# Reading an Antibody Interface on an XRE Family Transcriptional Regulator

Our target was an XRE family transcriptional regulator from Bacillales, possibly one domain of it: MSNIVEEHRKKLEKSQEEIATHLGISRQHYNAIENNRSKPSVELAKALAEVLGISWTIFFDNEVNT

The starting design was an antibody Fv, heavy chain then light chain, each numbered sequentially from 1: VH: QVQLVQSGAEVKKPGSSVKVSCKASGYTSTVITDNWVRQAPGQGLEWMGRVFWNRDRIDYAEKFKKRVTITADKSTSTAYMELSSLRSEDTAVYYCARGAGTPFYFAYWGQGTLVTVSS VL: EIVLTQSPDFQSVTPKEKVTITCSANSAVDKIYWYQQKPDQSPKLWVHGTKKLESGVPSRFSGSGSGTDFTLTINSLEAEDAATYYCHHISNGSVTFGGGTKVEIK

Folding the sequences together gives this model.
């Protein structure tokens, strides 16, 4: 798997439900973000990045390089 | 070291309101949930509501929704719970509990605030 | 809405004996958290993520289970373990505690 978001979640030993609950969003919304089916707002991206220990810009990198 | 310090015990008359504070120190996360839980004498834990600091989202337990107001003040790192229309059944210890950072769950608890409602 | 049912409500157990506490959910849940509470004290997080002991929790404690059925076990009860234990579930739409299990030393 080349999904950096999923890799960092699994390093924390957290489920998608646990991350989503902490952020105050649905598990379905989190799943869509983790699998690149939905873009978070910048505010949500920064919160998720703090929790996962990643750069928030990861959620927008593909738009710049394509 | 995270510490949650609650306001002191209160004695209230039926029909009045109480506002309990919970001040956090020793922690600097922006992804924070504060929960309010009460425990009547000899009884179990009863969840009342929570505030998500990162989203300004507040959830209330259905039982308390009409009587509880939860707020948070980021500038003082303080959460508040106000319970109105007090009855003798509201006599309990009220706790704040925090999920923050990488322990998301109620890892940090305040010392509790005894609220006694008597006529 | 998730409902957690703990069993038993109360146990009086001889020192060094095994204690088993169960927590049953009315529908499948991802993970369960356990709290220990002693008289006149705040609850303490004891086990998180169903199985992971919080720092400082003795290895005689273990958590297990999945789906709807979860267990907290004390393999050899010590006097300091006398307390009330609560299971807990938290999600985006639900926060609930079990009714508690009081454990006493016989």
């Amino acid at each position: 798997m080349s999904n950096i978001v999923e890799e960092h979640r699994k390093k924390l030993e957290k489920s998608q439900e646990e991350i989503a609950t902490h952020l105050g969003i649905s598990r379905q919304h989190y799943n869509a973000i983790e699998n690149n089916r939905s873009k978070p707002s910048v505010e949500l991206a920064k919160a998720l990045a703090e929790v996962l220990g990643i750069s928030w810009t990861i959620f927008f990198d593909n738009e710049v390089n394509t | 070291q995270v510490q949650l310090v609650q306001s002191g015990a209160e004695v209230k008359k039926p029909g009045s309101s109480v506002k309990v504070s919970c001040k956090a120190s020793g922690y600097t996360s922006t992804v924070i949930t504060d929960n309010w839980v009460r425990q009547a004498p000899g009884q179990g834990l009863e969840w009342m509501g929570r505030v998500f600091w990162n989203r300004d989202r507040i959830d209330y337990a259905e039982k308390f929704k009409k009587r509880v107001t939860i707020t948070a003040d980021k500038s003082t790192s303080t959460a508040y719970m106000e319970l109105s229309s007090l009855r003798s059944e509201d006599t309990a210890v009220y706790y704040c509990a925090r999920g923050a950072g990488t322990p998301f769950y109620f890892a940090y608890w305040g010392q509790g605030t005894l609220v006694t409602v008597s006529s | 809405e998730i409902v957690l049912t703990q069993s038993p409500d109360f146990q009086s157990v001889t020192p060094k004996e095994k204690v088993t506490i169960t927590c049953s959910a009315n529908s499948a849940v991802d993970k369960i958290y356990w709290y220990q509470q002693k008289p006149d004290q705040s609850p303490k997080l004891w086990v998180h993520g169903t199985k992971k002991l919080e720092s400082g929790v003795p290895s005689r404690f273990s958590g297990s289970g999945s789906g709807t059925d979860f267990t907290l076990t004390i393999n050899s009860l010590e006097a300091e373990d006398a307390a009330t234990y609560y299971c807990h579930h938290i999600s985006n739409g639900s926060v609930t505690f079990g009714g508690g299990t009081k454990v006493e030393i016989k």

Every structure and binding effect described here was computed by a model, and none was measured at the bench.

## Heavy-chain p.Phe52Thr

We began in CDR-H2. The heavy-chain p.Phe52Thr substitution likely made the design, relative to the incumbent, a much looser binder. Phe52 had packed against target Leu23 and Gly24. Thr52 could not be placed with confidence. A plausible reason is size and polarity: threonine is smaller and more polar than phenylalanine, so it offers less to a residue like Leu23. The starting design remained the incumbent.

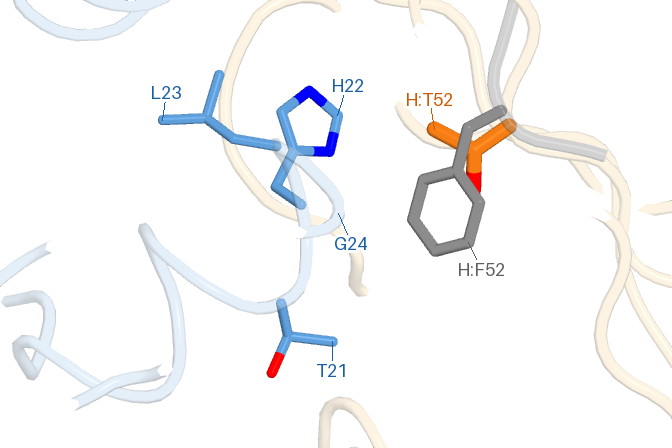
Heavy-chain p.Phe52Thr, with the old side chain in gray, the new one in orange, and target Thr21, His22, Leu23 and Gly24 in blue. These views use one predicted model apiece and draw its polar contacts as dashes; the text goes by what most predictions agree on, which may be fewer bonds.

## Light-chain p.Lys31Asp

Next came CDR-L1. The light-chain p.Lys31Asp change was predicted to hurt binding. The Lys31 side chain had hydrogen-bonded to the backbone of target Glu13, and it had both packed on and formed a salt bridge with target Glu18. Asp31 instead sat near Glu18 with the same negative charge. That reversal probably explains much of the loss, although hydrogen bonds from heavy-chain Gly101 to target His22 and from light-chain Asp30 to target Ser15 also vanished. The incumbent stood.

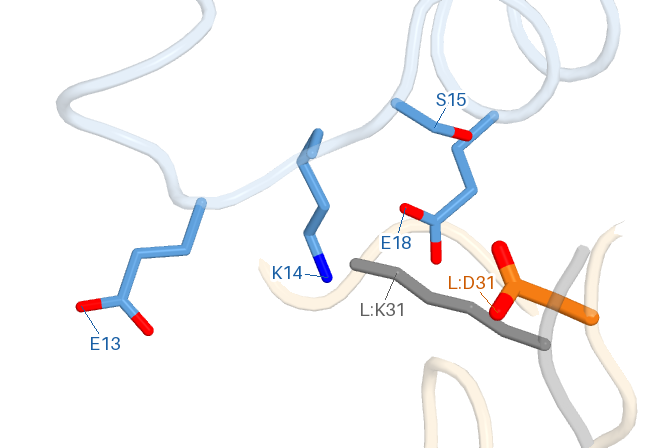
Light-chain p.Lys31Asp, with target Glu13, Lys14, Ser15 and Glu18.

## Light-chain p.Asp30His

One residue back, we tried light-chain p.Asp30His, and the model expected it to weaken binding to the target by a large margin. Asp30 had hydrogen-bonded to target Ser15, despite lying near the like-charged Glu18. His30 made no lasting contact with the target. Losing the Ser15 bond may have contributed. Elsewhere, light-chain Asn92 gained a side-chain hydrogen bond to the backbone of target Ile25, while heavy-chain Tyr105 lost its bond to target Lys14. We kept the incumbent.

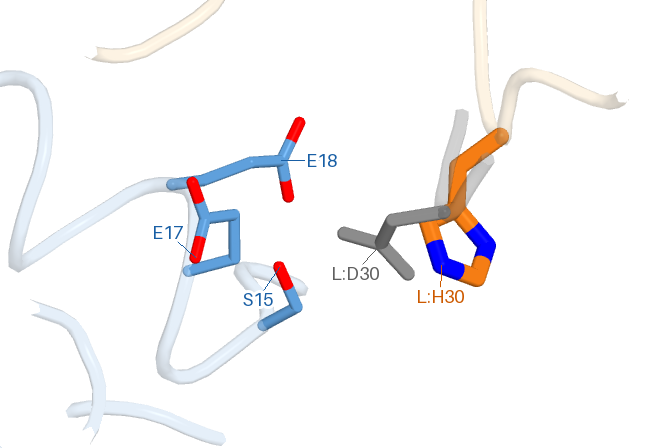
Light-chain p.Asp30His, with target Ser15, Glu17 and Glu18.

## Light-chain p.Asn92Ser

In CDR-L3, the predicted binding outcome for light-chain p.Asn92Ser, with the incumbent as the point of comparison, was a loss. Asn92 had used its backbone to hydrogen-bond to target Thr21 and had packed on target Ile25. Ser92 kept the Thr21 bond and added hydrogen bonds to target Glu17, yet it gave up the Ile25 packing. Serine's shorter side chain may account for that. Heavy-chain Tyr105 also lost its bond to Lys14. More hydrogen bonds at the site did not mean a better design, and the incumbent was unchanged.

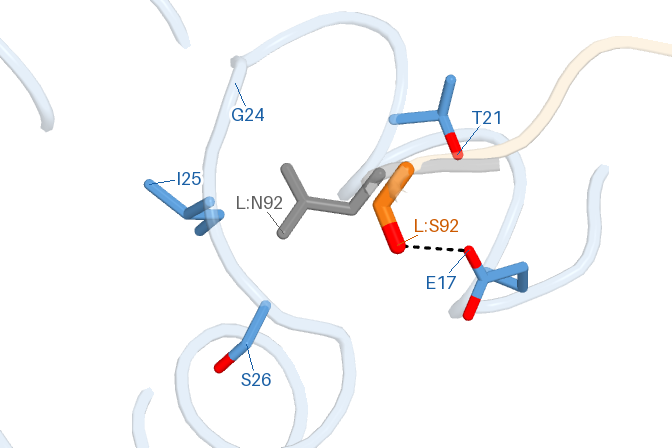
Light-chain p.Asn92Ser, with target Glu17, Thr21, Gly24, Ile25 and Ser26.

## Heavy-chain p.Thr30Ile/p.Gly99Met

Then two heavy-chain substitutions went in together, p.Thr30Ile in CDR-H1 and p.Gly99Met in CDR-H3. The design was predicted to be neither tighter nor looser than the incumbent. Thr30 had hydrogen-bonded to target Glu50 through both backbone and side chain; Ile30 packed on target Lys46, Ala47 and Glu50 instead. Met99 packed on His22, where Gly99 had made only slight contact. Meanwhile, heavy-chain Val31 lost its packing on His22, Ala47 and Val51. Perhaps the new greasy contacts merely paid for the old ones. Neither substitution was carried forward.

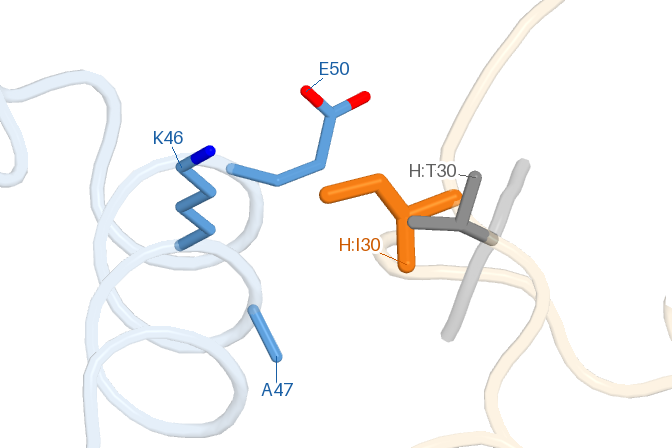
Heavy-chain p.Thr30Ile, with target Lys46, Ala47 and Glu50.

## Heavy-chain p.Arg55Tyr

Back in CDR-H2, the heavy-chain p.Arg55Tyr change was predicted to hurt binding. The Arg55 side chain had hydrogen-bonded to the backbone of target Gly24 and packed there. Tyr55 made the same kinds of contact one residue over, at Leu23. Heavy-chain Tyr105 exchanged its bond to Lys14 for one to the backbone of Glu18, plus packing on Thr21. On paper that looks like a fair trade, so the contacts do not explain the loss. Arg55 stayed.

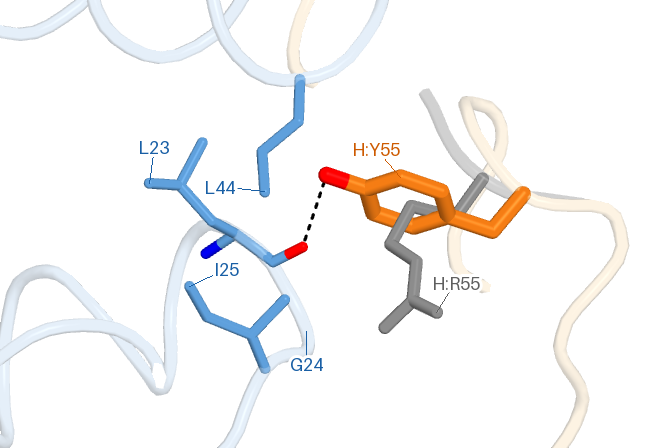
Heavy-chain p.Arg55Tyr, with target Leu23, Gly24, Ile25 and Leu44.

## Heavy-chain p.Arg55Asn

At the same position we tried heavy-chain p.Arg55Asn, and the model expected this one to strengthen binding to the target. The Asn55 side chain hydrogen-bonded to the backbone of both Leu23 and Gly24. Around it, heavy-chain Val31 picked up packing on Leu23 and Phe52 on His22, though Tyr105 lost its bond to Lys14. Asparagine is compact, polar and uncharged, which may suit a spot where the partner is exposed backbone. This design became the incumbent, so Asn55 was carried forward.

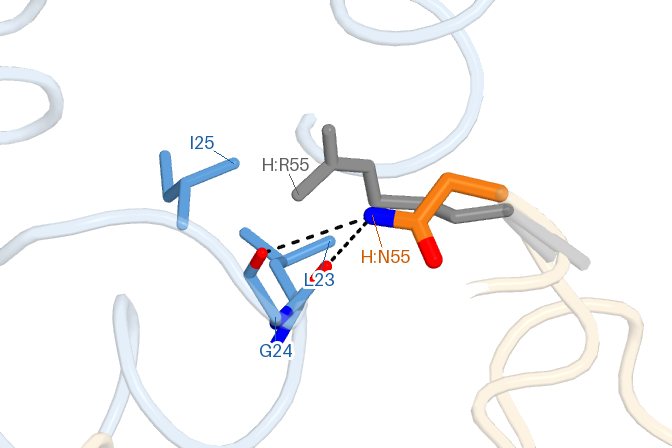
Heavy-chain p.Arg55Asn, with target Leu23, Gly24 and Ile25.

## Heavy-chain p.Phe52Gln/light-chain p.Ser91Arg

The next design paired heavy-chain p.Phe52Gln with light-chain p.Ser91Arg in CDR-L3. Its predicted binding outcome, measured against the incumbent, was a large loss. Phe52 now packed on His22, Leu23 and Gly24, whereas Ser91 had made only slight contact with Glu17 and Thr21. Neither replacement settled into a reliable position. Swapping an aromatic ring for a polar chain is a reasonable suspect, but the pair was never separated, so the blame stays shared. Both substitutions were dropped.

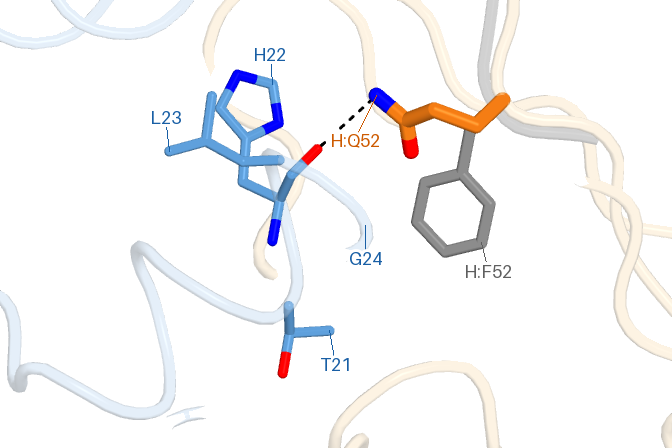
Heavy-chain p.Phe52Gln, with target Thr21, His22, Leu23 and Gly24.

## Heavy-chain p.Thr30Ile

Here heavy-chain p.Thr30Ile returned, this time alone and beside Asn55. It likely made the design a tighter binder than the incumbent. Ile30 again packed on Lys46, Ala47 and Glu50, but now its backbone bond to Glu50 survived, and the backbone of Val31 added another. The greasier side chain probably gained packing without costing the backbone its anchor. Because Met99 was absent and residue 55 had also changed, we cannot say which difference set this result apart from the earlier one. Ile30 was carried forward.

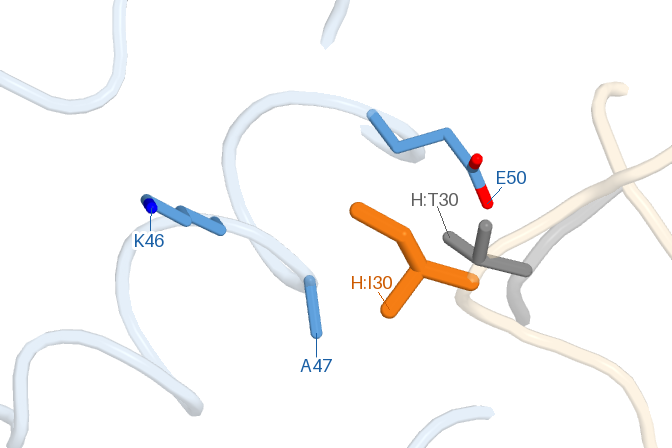
Heavy-chain p.Thr30Ile, with target Lys46, Ala47 and Glu50.

## Light-chain p.Asp30Arg

Charge suggested an obvious experiment near Glu18. The light-chain p.Asp30Arg change was nevertheless predicted to hurt binding. Arg30 did form a salt bridge with Glu18, where Asp30 had been a like-charged neighbor. But light-chain Tyr33 lost its hydrogen bond to Glu18, light-chain Lys52 its salt bridge with Glu13, and heavy-chain Phe104 its packing on Val51. The new attraction may simply not have covered those losses. Asp30 remained.

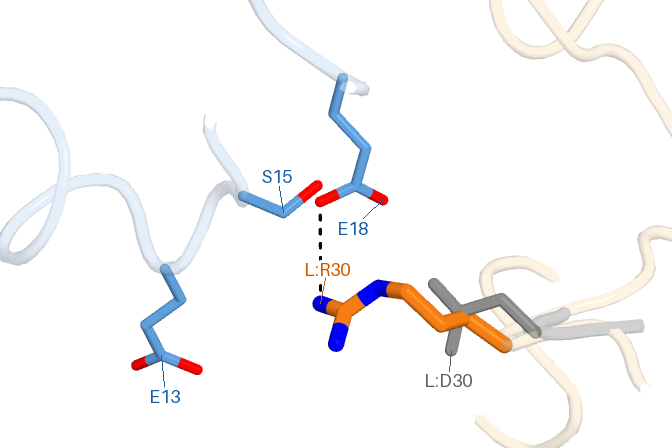
Light-chain p.Asp30Arg, with the old binder laid onto the new pose and target Glu13, Ser15 and Glu18 shown.

## Heavy-chain p.Pro103Ile/light-chain p.Tyr33Ile

Another pair followed: heavy-chain p.Pro103Ile in CDR-H3 and light-chain p.Tyr33Ile in CDR-L1. Together, the model expected, they would strengthen binding to the target. Pro103 had made no lasting contact, and Ile103 only grazed His22. Tyr33 had hydrogen-bonded to Glu18, and Ile33 touched nothing consistently. Heavy-chain Ser29 also lost its bond to Glu50. The contacts do not explain this gain, and nothing tells us which substitution mattered. Both were carried forward in the new incumbent.

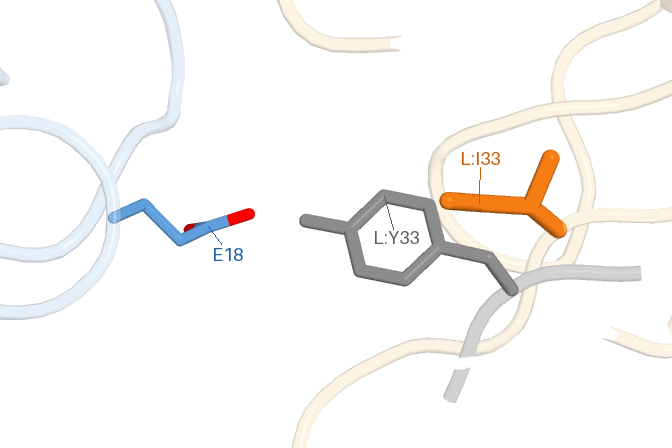
Light-chain p.Tyr33Ile, with target Glu18.

## Heavy-chain p.Asn55Arg

Heavy-chain p.Asn55Arg put the original residue back into the improved background. The predicted binding outcome, compared with the incumbent, was a loss. Arg55 kept a side-chain hydrogen bond to the backbone of Gly24 and packed on Gly24 and Ile25, but the bond to Leu23 went. So did Val31's packing on Leu23 and Phe52's on His22. The larger, charged side chain again seemed a poorer fit. Asn55 stayed.

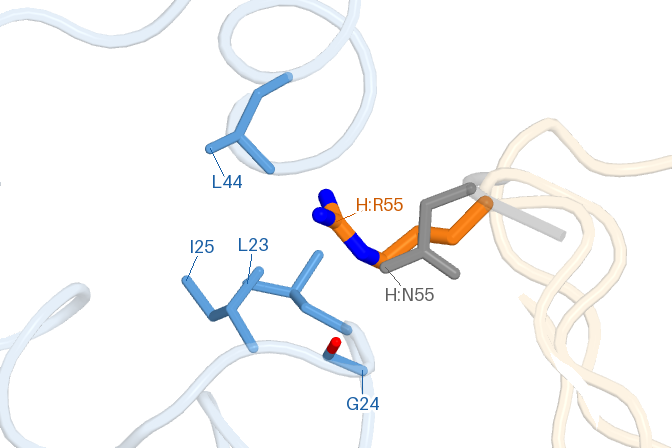
Heavy-chain p.Asn55Arg, with target Leu23, Gly24, Ile25 and Leu44.

## Heavy-chain p.Phe52Tyr

We then tested a close relative at position 52. Heavy-chain p.Phe52Tyr likely made the design neither tighter nor looser than the incumbent. Tyr52 still packed on Leu23 and Gly24. It lost His22 but gained packing on Thr21 and a side-chain hydrogen bond to that residue's backbone. Keeping an aromatic ring probably kept most of what mattered. With no predicted gain, Phe52 was retained.

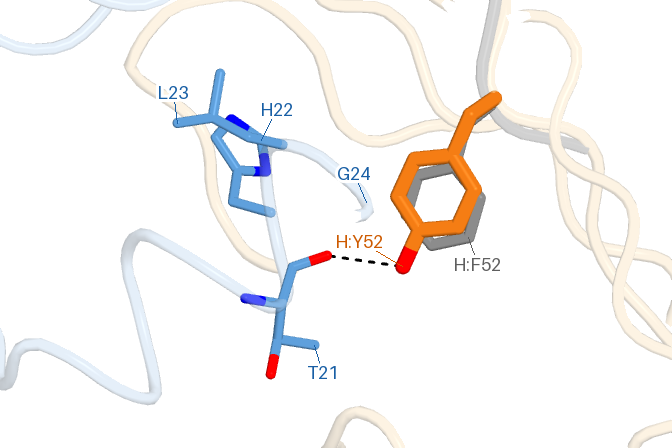
Heavy-chain p.Phe52Tyr, with target Thr21, His22, Leu23 and Gly24.

## Heavy-chain p.Ser29Asp/p.Asn54Leu

Two more heavy-chain substitutions arrived together, p.Ser29Asp and p.Asn54Leu. The combined change was predicted to be neutral for binding. Asp29 sat near Glu50, a like charge that should be unhelpful. Leu54 packed on Ala47, replacing a side-chain hydrogen bond from Asn54 to the backbone of Leu23. One effect may have offset the other, but the pair cannot settle that. Neither was adopted.

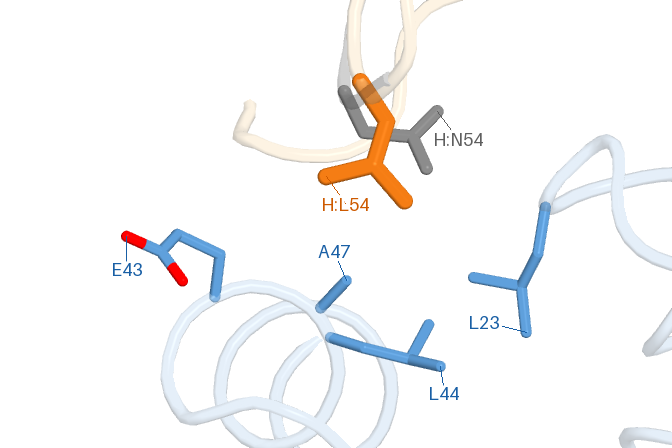
Heavy-chain p.Asn54Leu, with target Leu23, Glu43, Leu44 and Ala47.

## Heavy-chain p.Asn55His

Heavy-chain p.Asn55His was, by the model's estimate, a substitution that weakened binding to the target. His55 kept both side-chain hydrogen bonds, to the backbones of Leu23 and Gly24, and even packed on Gly24. Yet Val31 lost Leu23, Phe52 lost His22, and Asn54 lost its bond to Leu23. Histidine's bulkier ring may have disturbed these neighbors. Asn55 held its place.

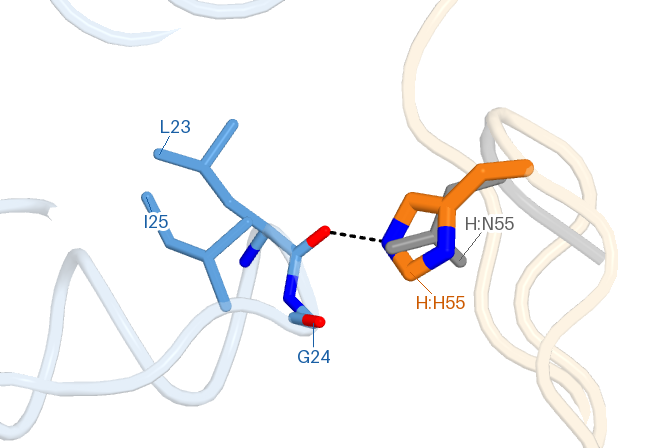
Heavy-chain p.Asn55His, with target Leu23, Gly24 and Ile25.

## Heavy-chain p.Ala100Gly

In CDR-H3, the predicted outcome for heavy-chain p.Ala100Gly, against the incumbent, was a wash. Both residues touched His22 only lightly. Ser29 regained its bond to Glu50, while Phe52 lost His22 and light-chain Lys31 came near the like-charged Lys14. A change of one small residue for another would be expected to matter little here. Ala100 stayed.

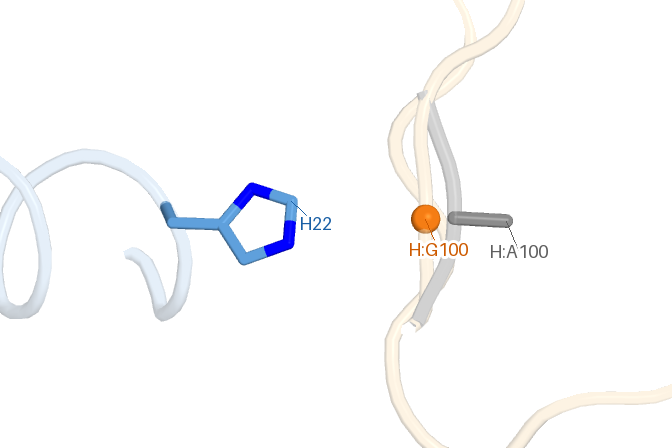
Heavy-chain p.Ala100Gly, with target His22.

## The best design

The best design was therefore the incumbent carrying heavy-chain p.Arg55Asn, p.Thr30Ile and p.Pro103Ile with light-chain p.Tyr33Ile. It was predicted to bind far better than the start.

Best design, heavy chain then light chain: VH: QVQLVQSGAEVKKPGSSVKVSCKASGYTSIVITDNWVRQAPGQGLEWMGRVFWNNDRIDYAEKFKKRVTITADKSTSTAYMELSSLRSEDTAVYYCARGAGTIFYFAYWGQGTLVTVSS VL: EIVLTQSPDFQSVTPKEKVTITCSANSAVDKIIWYQQKPDQSPKLWVHGTKKLESGVPSRFSGSGSGTDFTLTINSLEAEDAATYYCHHISNGSVTFGGGTKVEIK

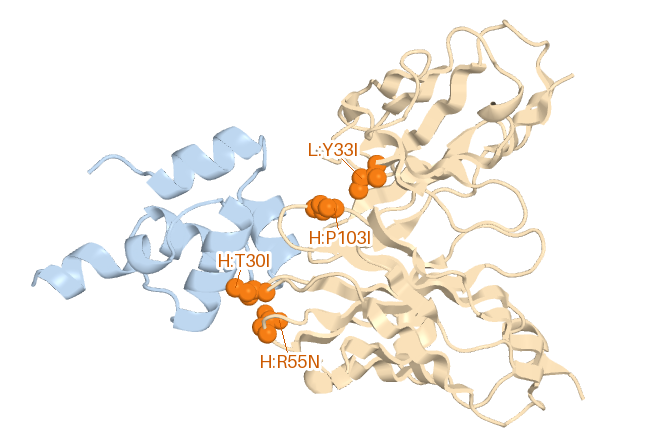
The whole final complex, with the target in pale blue, the binder in pale orange, and side chains that differ from the start as orange spheres.

## What this target wants from a binder

The predictions favored an aromatic side chain at heavy-chain 52, set against His22, Leu23 and Gly24. Phenylalanine and tyrosine scored alike, threonine was much worse, and glutamine failed in company with another change. At heavy-chain 55 they favored asparagine over arginine, tyrosine and histidine: small, polar and uncharged, facing the backbone of Leu23 and Gly24. At heavy-chain 30, isoleucine was favored beside Lys46, Ala47 and Glu50, though its benefit appeared only when it was tried alone.

On the light chain, the predictions favored lysine at 31, opposite the acidic Glu13 and Glu18, and warned against a negative charge there. Position 30 resisted that simple logic: aspartate was preferred to both histidine and arginine. Asparagine was preferred to serine at 92. The isoleucines at heavy-chain 103 and light-chain 33 were favored only as a pair, for reasons the contacts leave open.

What to avoid, then, is trimming the aromatic at heavy-chain 52, adding bulk at 55, or counting new contacts without checking which old ones disappeared.